Nanobody mutations against 7,8-dihydroneopterin aldolase

The target is 7,8-dihydroneopterin aldolase from unclassified Gammaproteobacteria: MDKVFIKSLEVETIIGIWESEKKTKQKIILDIEISVDAKSASLKDTIDATINYQKVAERIIDFTSNSSFQLVETLAEAICEIILDEFLSKWVKVTVTKIKAVKDVSFVGVTIERTQEK

The starting nanobody and first reference, numbered sequentially along its chain: QVQLVESGGGLVQVGGSLRLSCVVSGSIFSDFGSGWYRQAPGKRREMVADIGRRGREYYAGSVKGRFTISRDNAKKTSYLQMNNVKPEDTGVYYCRLSRGYEYWGQGTQVTVSS

Modelled complex:
């Protein structure tokens, strides 16, 4: 499967169930993979023939930085829905990572994978 | 041609309410997600609320609990109900549609005063 990817996208957002987390933004890491047809895109060699990863990043940064979800699962689901619906992708995989959210653990998070419905 | 026309902006007092509307023409509205953005003077345009084509709602943390986004597919209209408005809600509010391509309205001014 051909994919465009955005790795290690750092965004500050309100996320978590604890009162301290609801008061201040924390840095999280997003990893995003989006299915593309790389061969078809290469034949036209235009941005209209592929996923514009700059536009994806801008959209997701703006969405995430303004959000205030409690669960990483909820944020991940929302990002998947935006990418599938707005960027017309067939498949997306999103990882949301919290930094040092658990004592002695550098990273914890969720990975979800979604496809276009029907 | 897809066109988005916002209305309902104006002057509102702190703590008051205002309802913005975005009427869409020239497309199948139900195929799009809809969103509202705002821009204060000297600031970047920021997301306020989104509603997916399947009806799932998302809100910026700064408006959660005070604003409600909704859609009426039969009227091809997206709504933003603004309650308990604050001075920081002042700005130009833009309607956005996106599916493969993004479309923006021209904006409607909301001014919150004491």
């Amino acid at each position: 499967m051909d994919k465009v990817f955005i790795k290690s996208l750092e965004v500050e957002t309100i996320i978590g169930i604890w009162e301290s987390e609801k008061k201040t933004k924390q840095k999280i890491i997003l990893d995003i993979e989006i299915s593309v047809d790389a061969k078809s895109a290469s034949l036209k060699d235009t941005i209209d023939a592929t996923i514009n990863y700059q536009k994806v990043a801008e959209r997701i940064i703006d969405f995430t930085s303004n959000s205030s979800f409690q669960l990483v699962e909820t944020l991940a689901e929302a990002i998947c829905e935006i990418i599938l619906d707005e960027f017309l992708s067939k498949w997306v995989k999103v990882t949301v990572t919290k930094i040092k959210a658990v004592k002695d653990v550098s990273f914890v998070g969720v990975t979800i994978e979604r496809t276009q419905e029907k | 041609q897809v066109q988005l026309v916002e209305s309902g902006g104006g002057l509102v007092q702190v703590g008051g309410s205002l309802r913005l509307s975005c009427v869409v023409s020239g497309s199948i509205f139900s195929d799009f997600g809809s969103g509202w953005y705002r821009q204060a003077p000297g600031k970047r345009r920021e997301m306020v609320a989104d509603i997916g084509r399947r009806g799932r709602e998302y809100y910026a943390g700064s408006v959660k609990g005070r604003f409600t986004i909704s859609r009426d597919n039969a009227k091809k209209t997206s709504y933003l109900q603004m309650n308990n408005v604050k001075p920081e809600d002042t700005g130009v509010y833009y309607c956005r549609l996106s599916r493969g391509y993004e479309y923006w309205g021209q904006g409607t001014q909301v001014t919150v005063s004491s």

All structures and outcomes here are computed predictions, untested by experiment.

Q: What does R54H/R56Y/Y59H/G100I do to the nanobody?

A: It is predicted to weaken binding. In CDR2, H54 loses arginine's salt bridge to target D85, Y56 rests against target E81, and H59 makes no lasting contact. In CDR3, I100 touches target L88 but gives up glycine's backbone hydrogen bond to target E86. The lost polar links may outweigh the added packing, though no single mutation can be blamed.

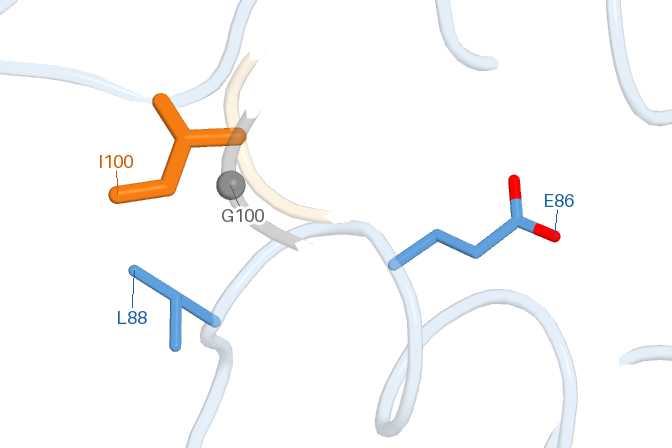
G100I near target E86 and L88, with the old side chain gray, the new one orange and target residues blue. Only one of the repeated predictions is pictured each time, with dashes for its possible hydrogen bonds; only those that persist from model to model count as bonds in the text.

Q: How does R99F in CDR3 fare?

A: Predicted binding is about the same, so the reference stays. Phenylalanine still lies against target L88 but loses arginine's hydrogen bond to the backbone of target D85. New contacts from binder Y101 to target E58, R59 and D62 may compensate.

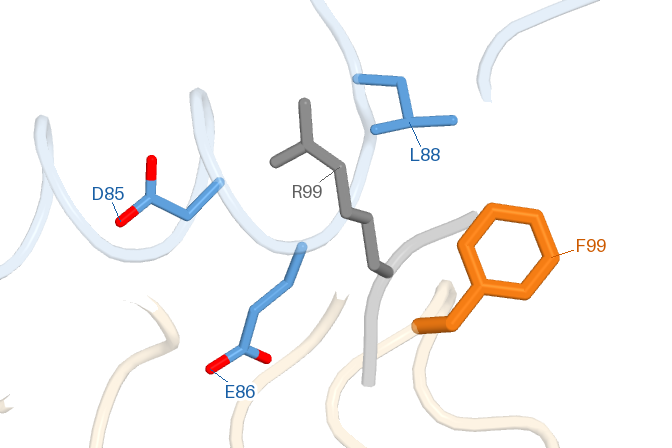
R99F with target D85, E86 and L88.

Q: What about D50Y/R56K/Y58K/R96E?

A: This design is expected to be a far weaker binder. It cannot be placed reliably on the target, so only the old contacts offer clues. Binder D50 and R96 formed salt bridges with target R59 and E86, respectively, while binder Y58 covered target F63, F69 and A78. Removing both charge pairings and that aromatic ring together is a plausible cause.

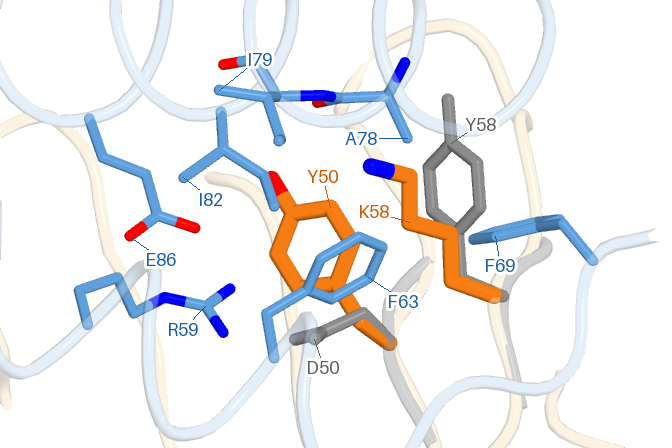
Y58K and D50Y laid onto the reference pose, with target residues including R59, F63, F69 and E86.

Q: What happens with G100W alone?

A: The design is predicted to bind worse. Its position on the target is uncertain. Glycine brought the CDR3 backbone close enough to hydrogen bond with that of target E86, and a bulky tryptophan may not suit that arrangement.

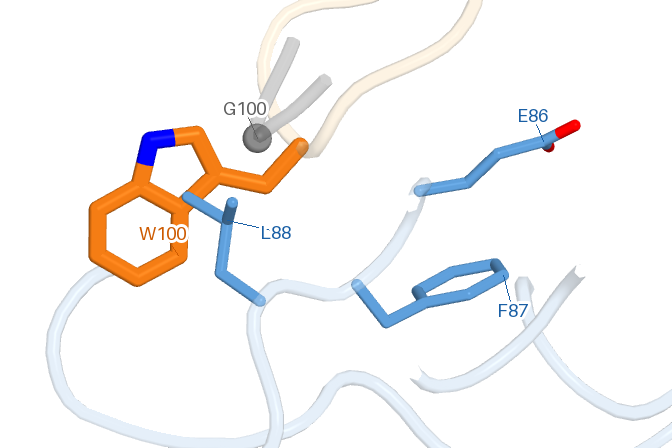
G100W laid onto the reference pose, near target E86, F87 and L88.

Q: And S98T/G100S, also in CDR3?

A: The pair is predicted to weaken binding. T98 keeps serine's contact with target E86 and adds a hydrogen bond to it, but S100 loses the backbone bond and only grazes target E86 and L88. Given G100W, position 100 is the likelier culprit.

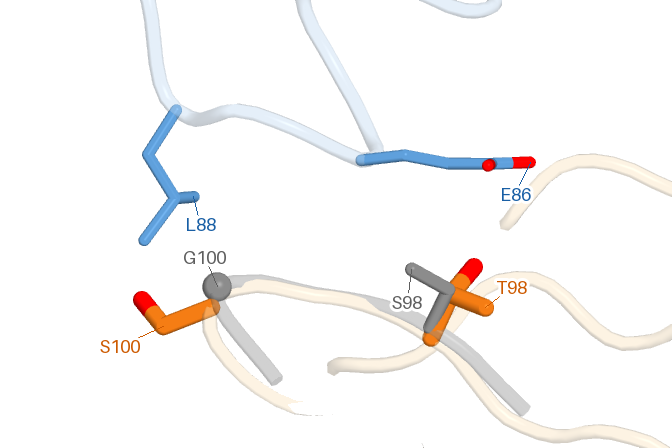
G100S and S98T beside target E86 and L88.

Q: What is the effect of Y59F in CDR2?

A: Predicted binding is essentially unchanged, and the mutation is dropped. Either ring only brushes target N66 and S67, so the tyrosine hydroxyl seems to contribute little.

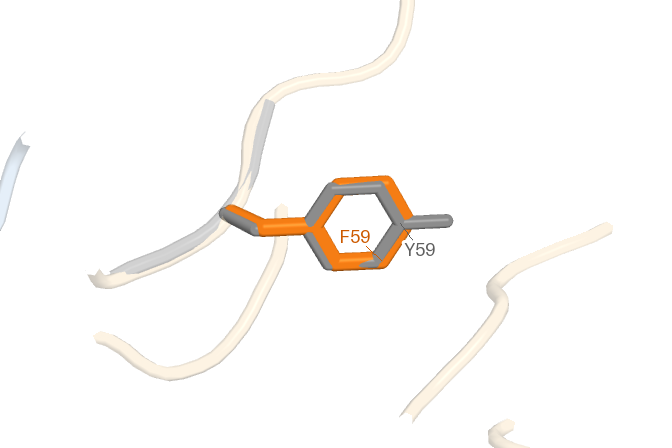
Y59F, with no target residue close enough to draw.

Q: How does G52Y in CDR2 compare with the reference?

A: It is predicted to bind about as well and is not kept. Glycine had no regular contact, whereas tyrosine hydrogen bonds to target R59 and E86 and lies against target E81, I82, D85 and E86. These additions do not explain the flat result: more contact need not mean a better design.

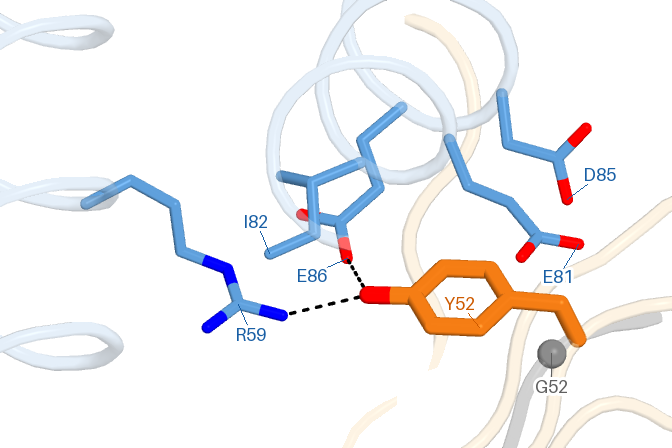
G52Y among target R59, E81, I82, D85 and E86.

Q: What comes of R56S/S98A?

A: This design is predicted to bind more tightly and becomes the reference. Arginine at 56 hardly reached target E81, while the short serine hydrogen bonds to it. A98 stays against target E86, although binder R99 loses its bond to the backbone of target D85. A well-placed hydroxyl may be worth more than a loosely placed charge, but the two mutations' effects cannot be separated.

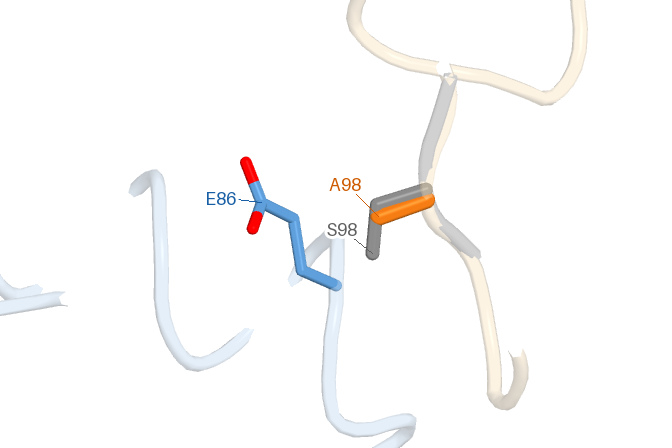
S98A next to target E86.

Q: What does R99Q do to this reference?

A: It is expected to make a weaker binder. Glutamine still touches target L88, and binder E102 gains a salt bridge to target K55. However, the framework loses hydrogen bonds from binder Y37 to target R59 and from the M47 backbone to target D62. Since phenylalanine was tolerated earlier, lost charge alone is an unlikely explanation; a larger side chain may seat the loop better.

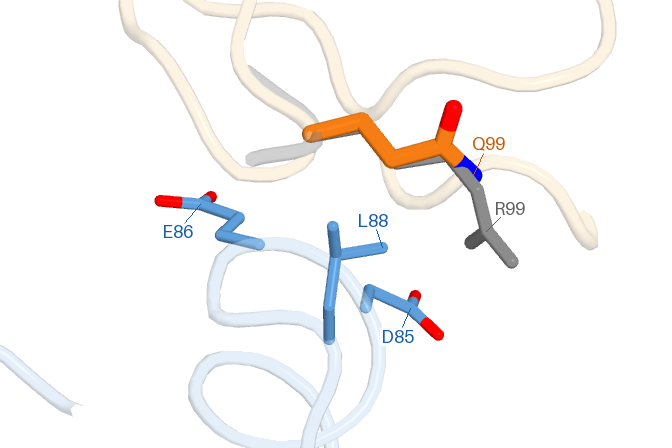
R99Q with target D85, E86 and L88.

Q: How about Y58W in CDR2?

A: Predicted binding holds steady, and tyrosine stays. Tryptophan covers the same nonpolar patch of target F63, F69 and A78 but lacks the hydrogen bond to target E81. Elsewhere, binder E102 pairs with target K55. The patch appears to accept either aromatic ring.

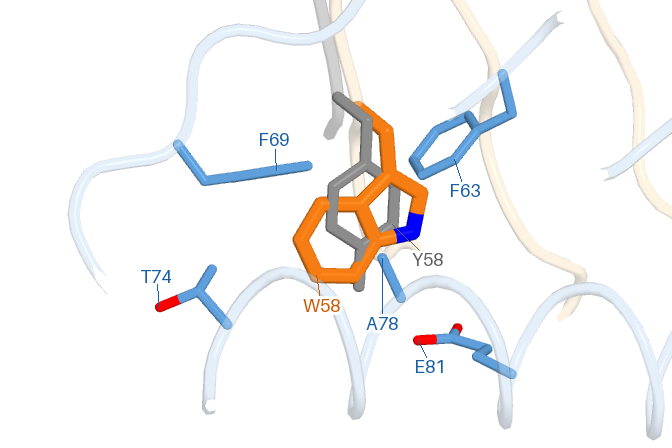
Y58W with target F63, F69, T74, A78 and E81.

Q: What follows from G52T?

A: It is predicted to strengthen binding greatly, making this design the reference. Where glycine only skimmed target E81, threonine hydrogen bonds to it and nestles against both it and target D85. The binder also gains an R53 backbone bond to target D85, Y58 contact with target E81, and the E102 salt bridge to target K55. Unlike tyrosine, a compact hydroxyl-bearing side chain may fill this space while letting its neighbors settle against the helix.

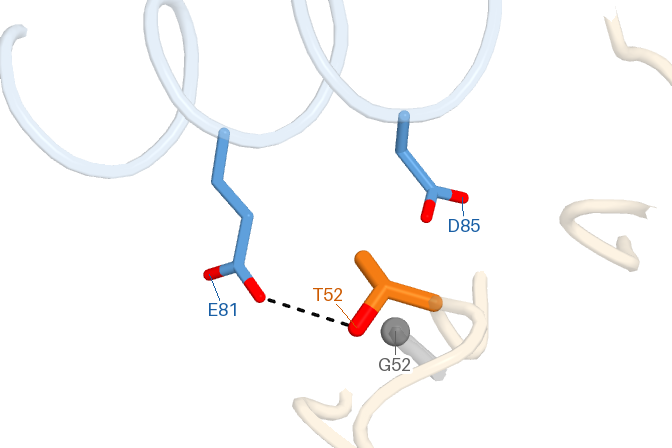
G52T beside target E81 and D85.

Q: What does D50W/S56N do in CDR2?

A: The design is predicted to bind more weakly. N56 preserves the hydrogen bond to target E81. W50 bonds to target E86 and removes a like-charge pairing with it, but sacrifices the salt bridge to target R59. Binder Y58 also loses touch with target F69, as does binder R96 with target R59. The tryptophan seems the more disruptive change, though it is not tested alone.

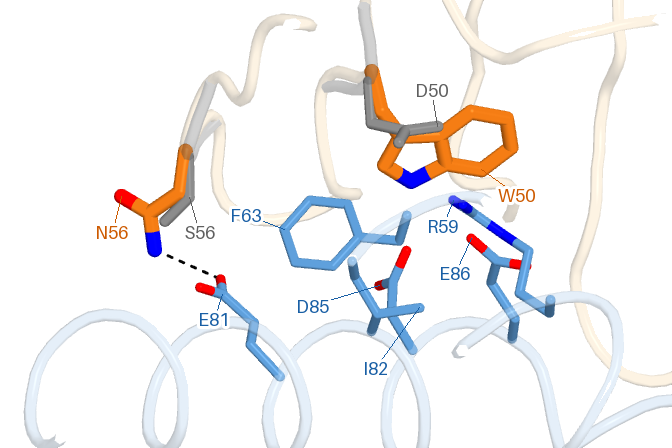
D50W and S56N with target residues including R59, E81 and E86.

Q: What is the result of R96Q in CDR3?

A: Binding is predicted to weaken. Arginine formed a salt bridge with target E86 and lay against target R59 despite their shared charge. Glutamine holds neither contact, and binder E102 loses its bridge to target K55. The salt bridge and packing apparently outweigh the repulsion.

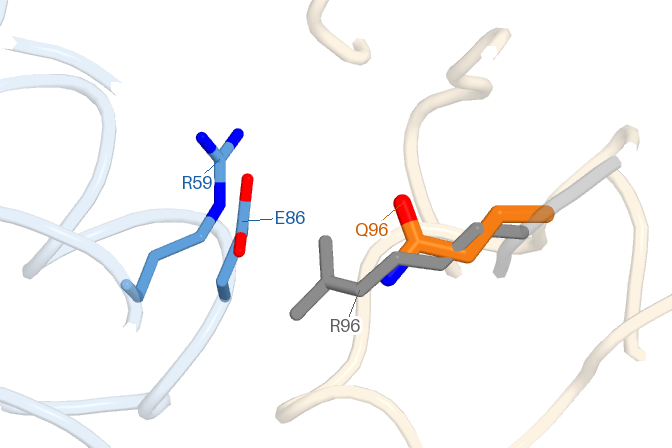
R96Q near target R59 and E86.

Q: How does G100D fare?

A: It is expected to be a weaker binder. Aspartate retains the backbone bond to target E86 and adds contact with target L88, so its contacts do not account for the drop. Glycine's unusual backbone freedom may matter in itself.

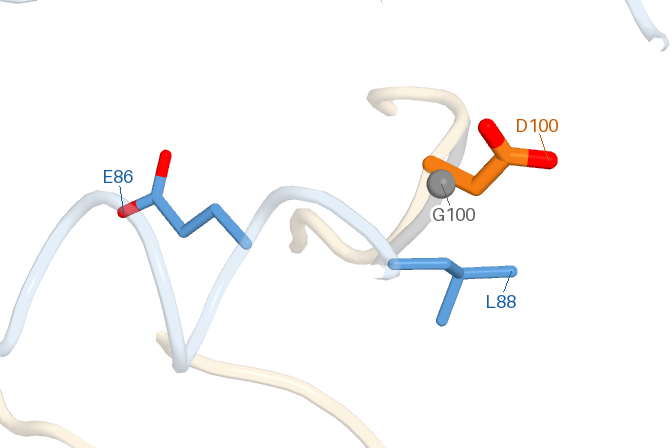
G100D beside target E86 and L88.

Q: And R96K/G100S?

A: This design is predicted to bind worse. Lysine stays near the positive target R59 without bridging to target E86, suggesting that arginine's reach and shape matter along with its charge. The bridge from binder E102 to target K55 also disappears. S100 keeps the backbone bond and touches target L88 here, yet either mutation could contribute to the loss.

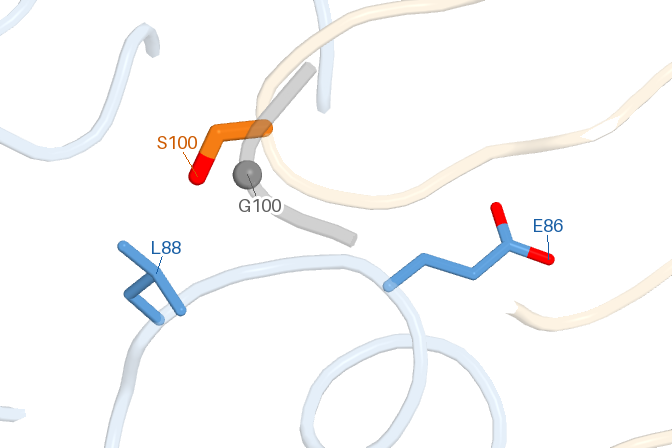
G100S near target E86 and L88.

Q: What does G33A/S34A/R54G/Y101E do?

A: It is predicted to strengthen binding, and the design becomes the reference. In CDR1, A33 rests against target E86, where glycine only brushed target D85. R54 had by now just a faint contact with target E81, and G54 has none. Positions 34 and 101 make no lasting contact before or after, while binder Y37 gains packing against target D62. The alanine's added contact may help, but no mutation is isolated.

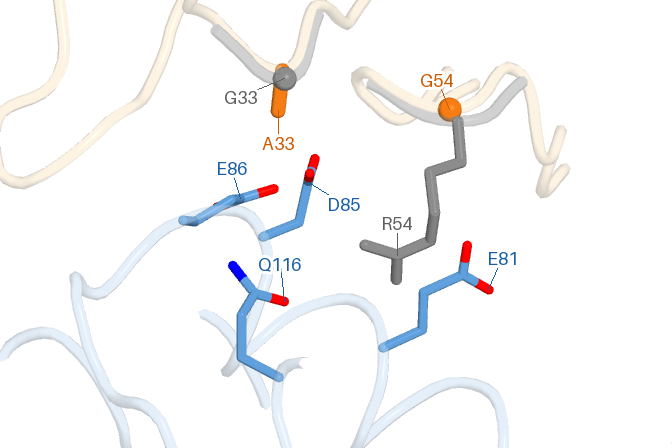
G33A and R54G with target E81, D85, E86 and Q116.

This last design is the best overall and is predicted to bind far better than the start, with a confidently modelled interface. It carries G33A/S34A/G52T/R54G/R56S/S98A/Y101E: QVQLVESGGGLVQVGGSLRLSCVVSGSIFSDFAAGWYRQAPGKRREMVADITRGGSEYYAGSVKGRFTISRDNAKKTSYLQMNNVKPEDTGVYYCRLARGEEYWGQGTQVTVSS

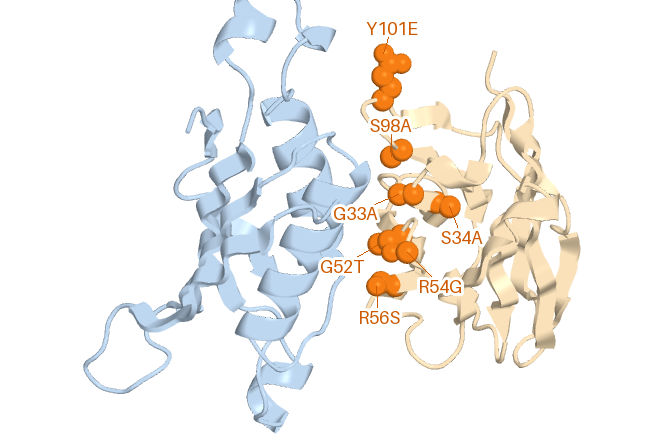
The final complex, with the target pale blue, the binder pale orange and side chains that differ from the start as orange spheres.

Q: What does this target want from a binder?

A: Along the acidic helix bearing target E81, D85 and E86, the predictions favor small, closely fitting side chains. Threonine at binder 52 gives the clearest gain and, like serine at 56, hydrogen bonds to target E81. Alanines at 33 and 98 sit against target E86, though both arrived with other mutations.

The favored designs also match charges: binder D50 with target R59, R53 with target D85, R96 with target E86, and E102 with target K55. They keep an aromatic ring at binder 58 over target F63, F69 and A78, and a large residue at 99 against target L88. The framework contributes too, with binder Y37 and M47 meeting target D62, G61 meeting target N66, and K64 meeting target S68.

The predictions argue against replacing binder G100, since every design that does so fares worse even when its backbone bond survives. They also disfavor replacing R96, putting glutamine at 99 and, less certainly, trading D50 for a bulky ring.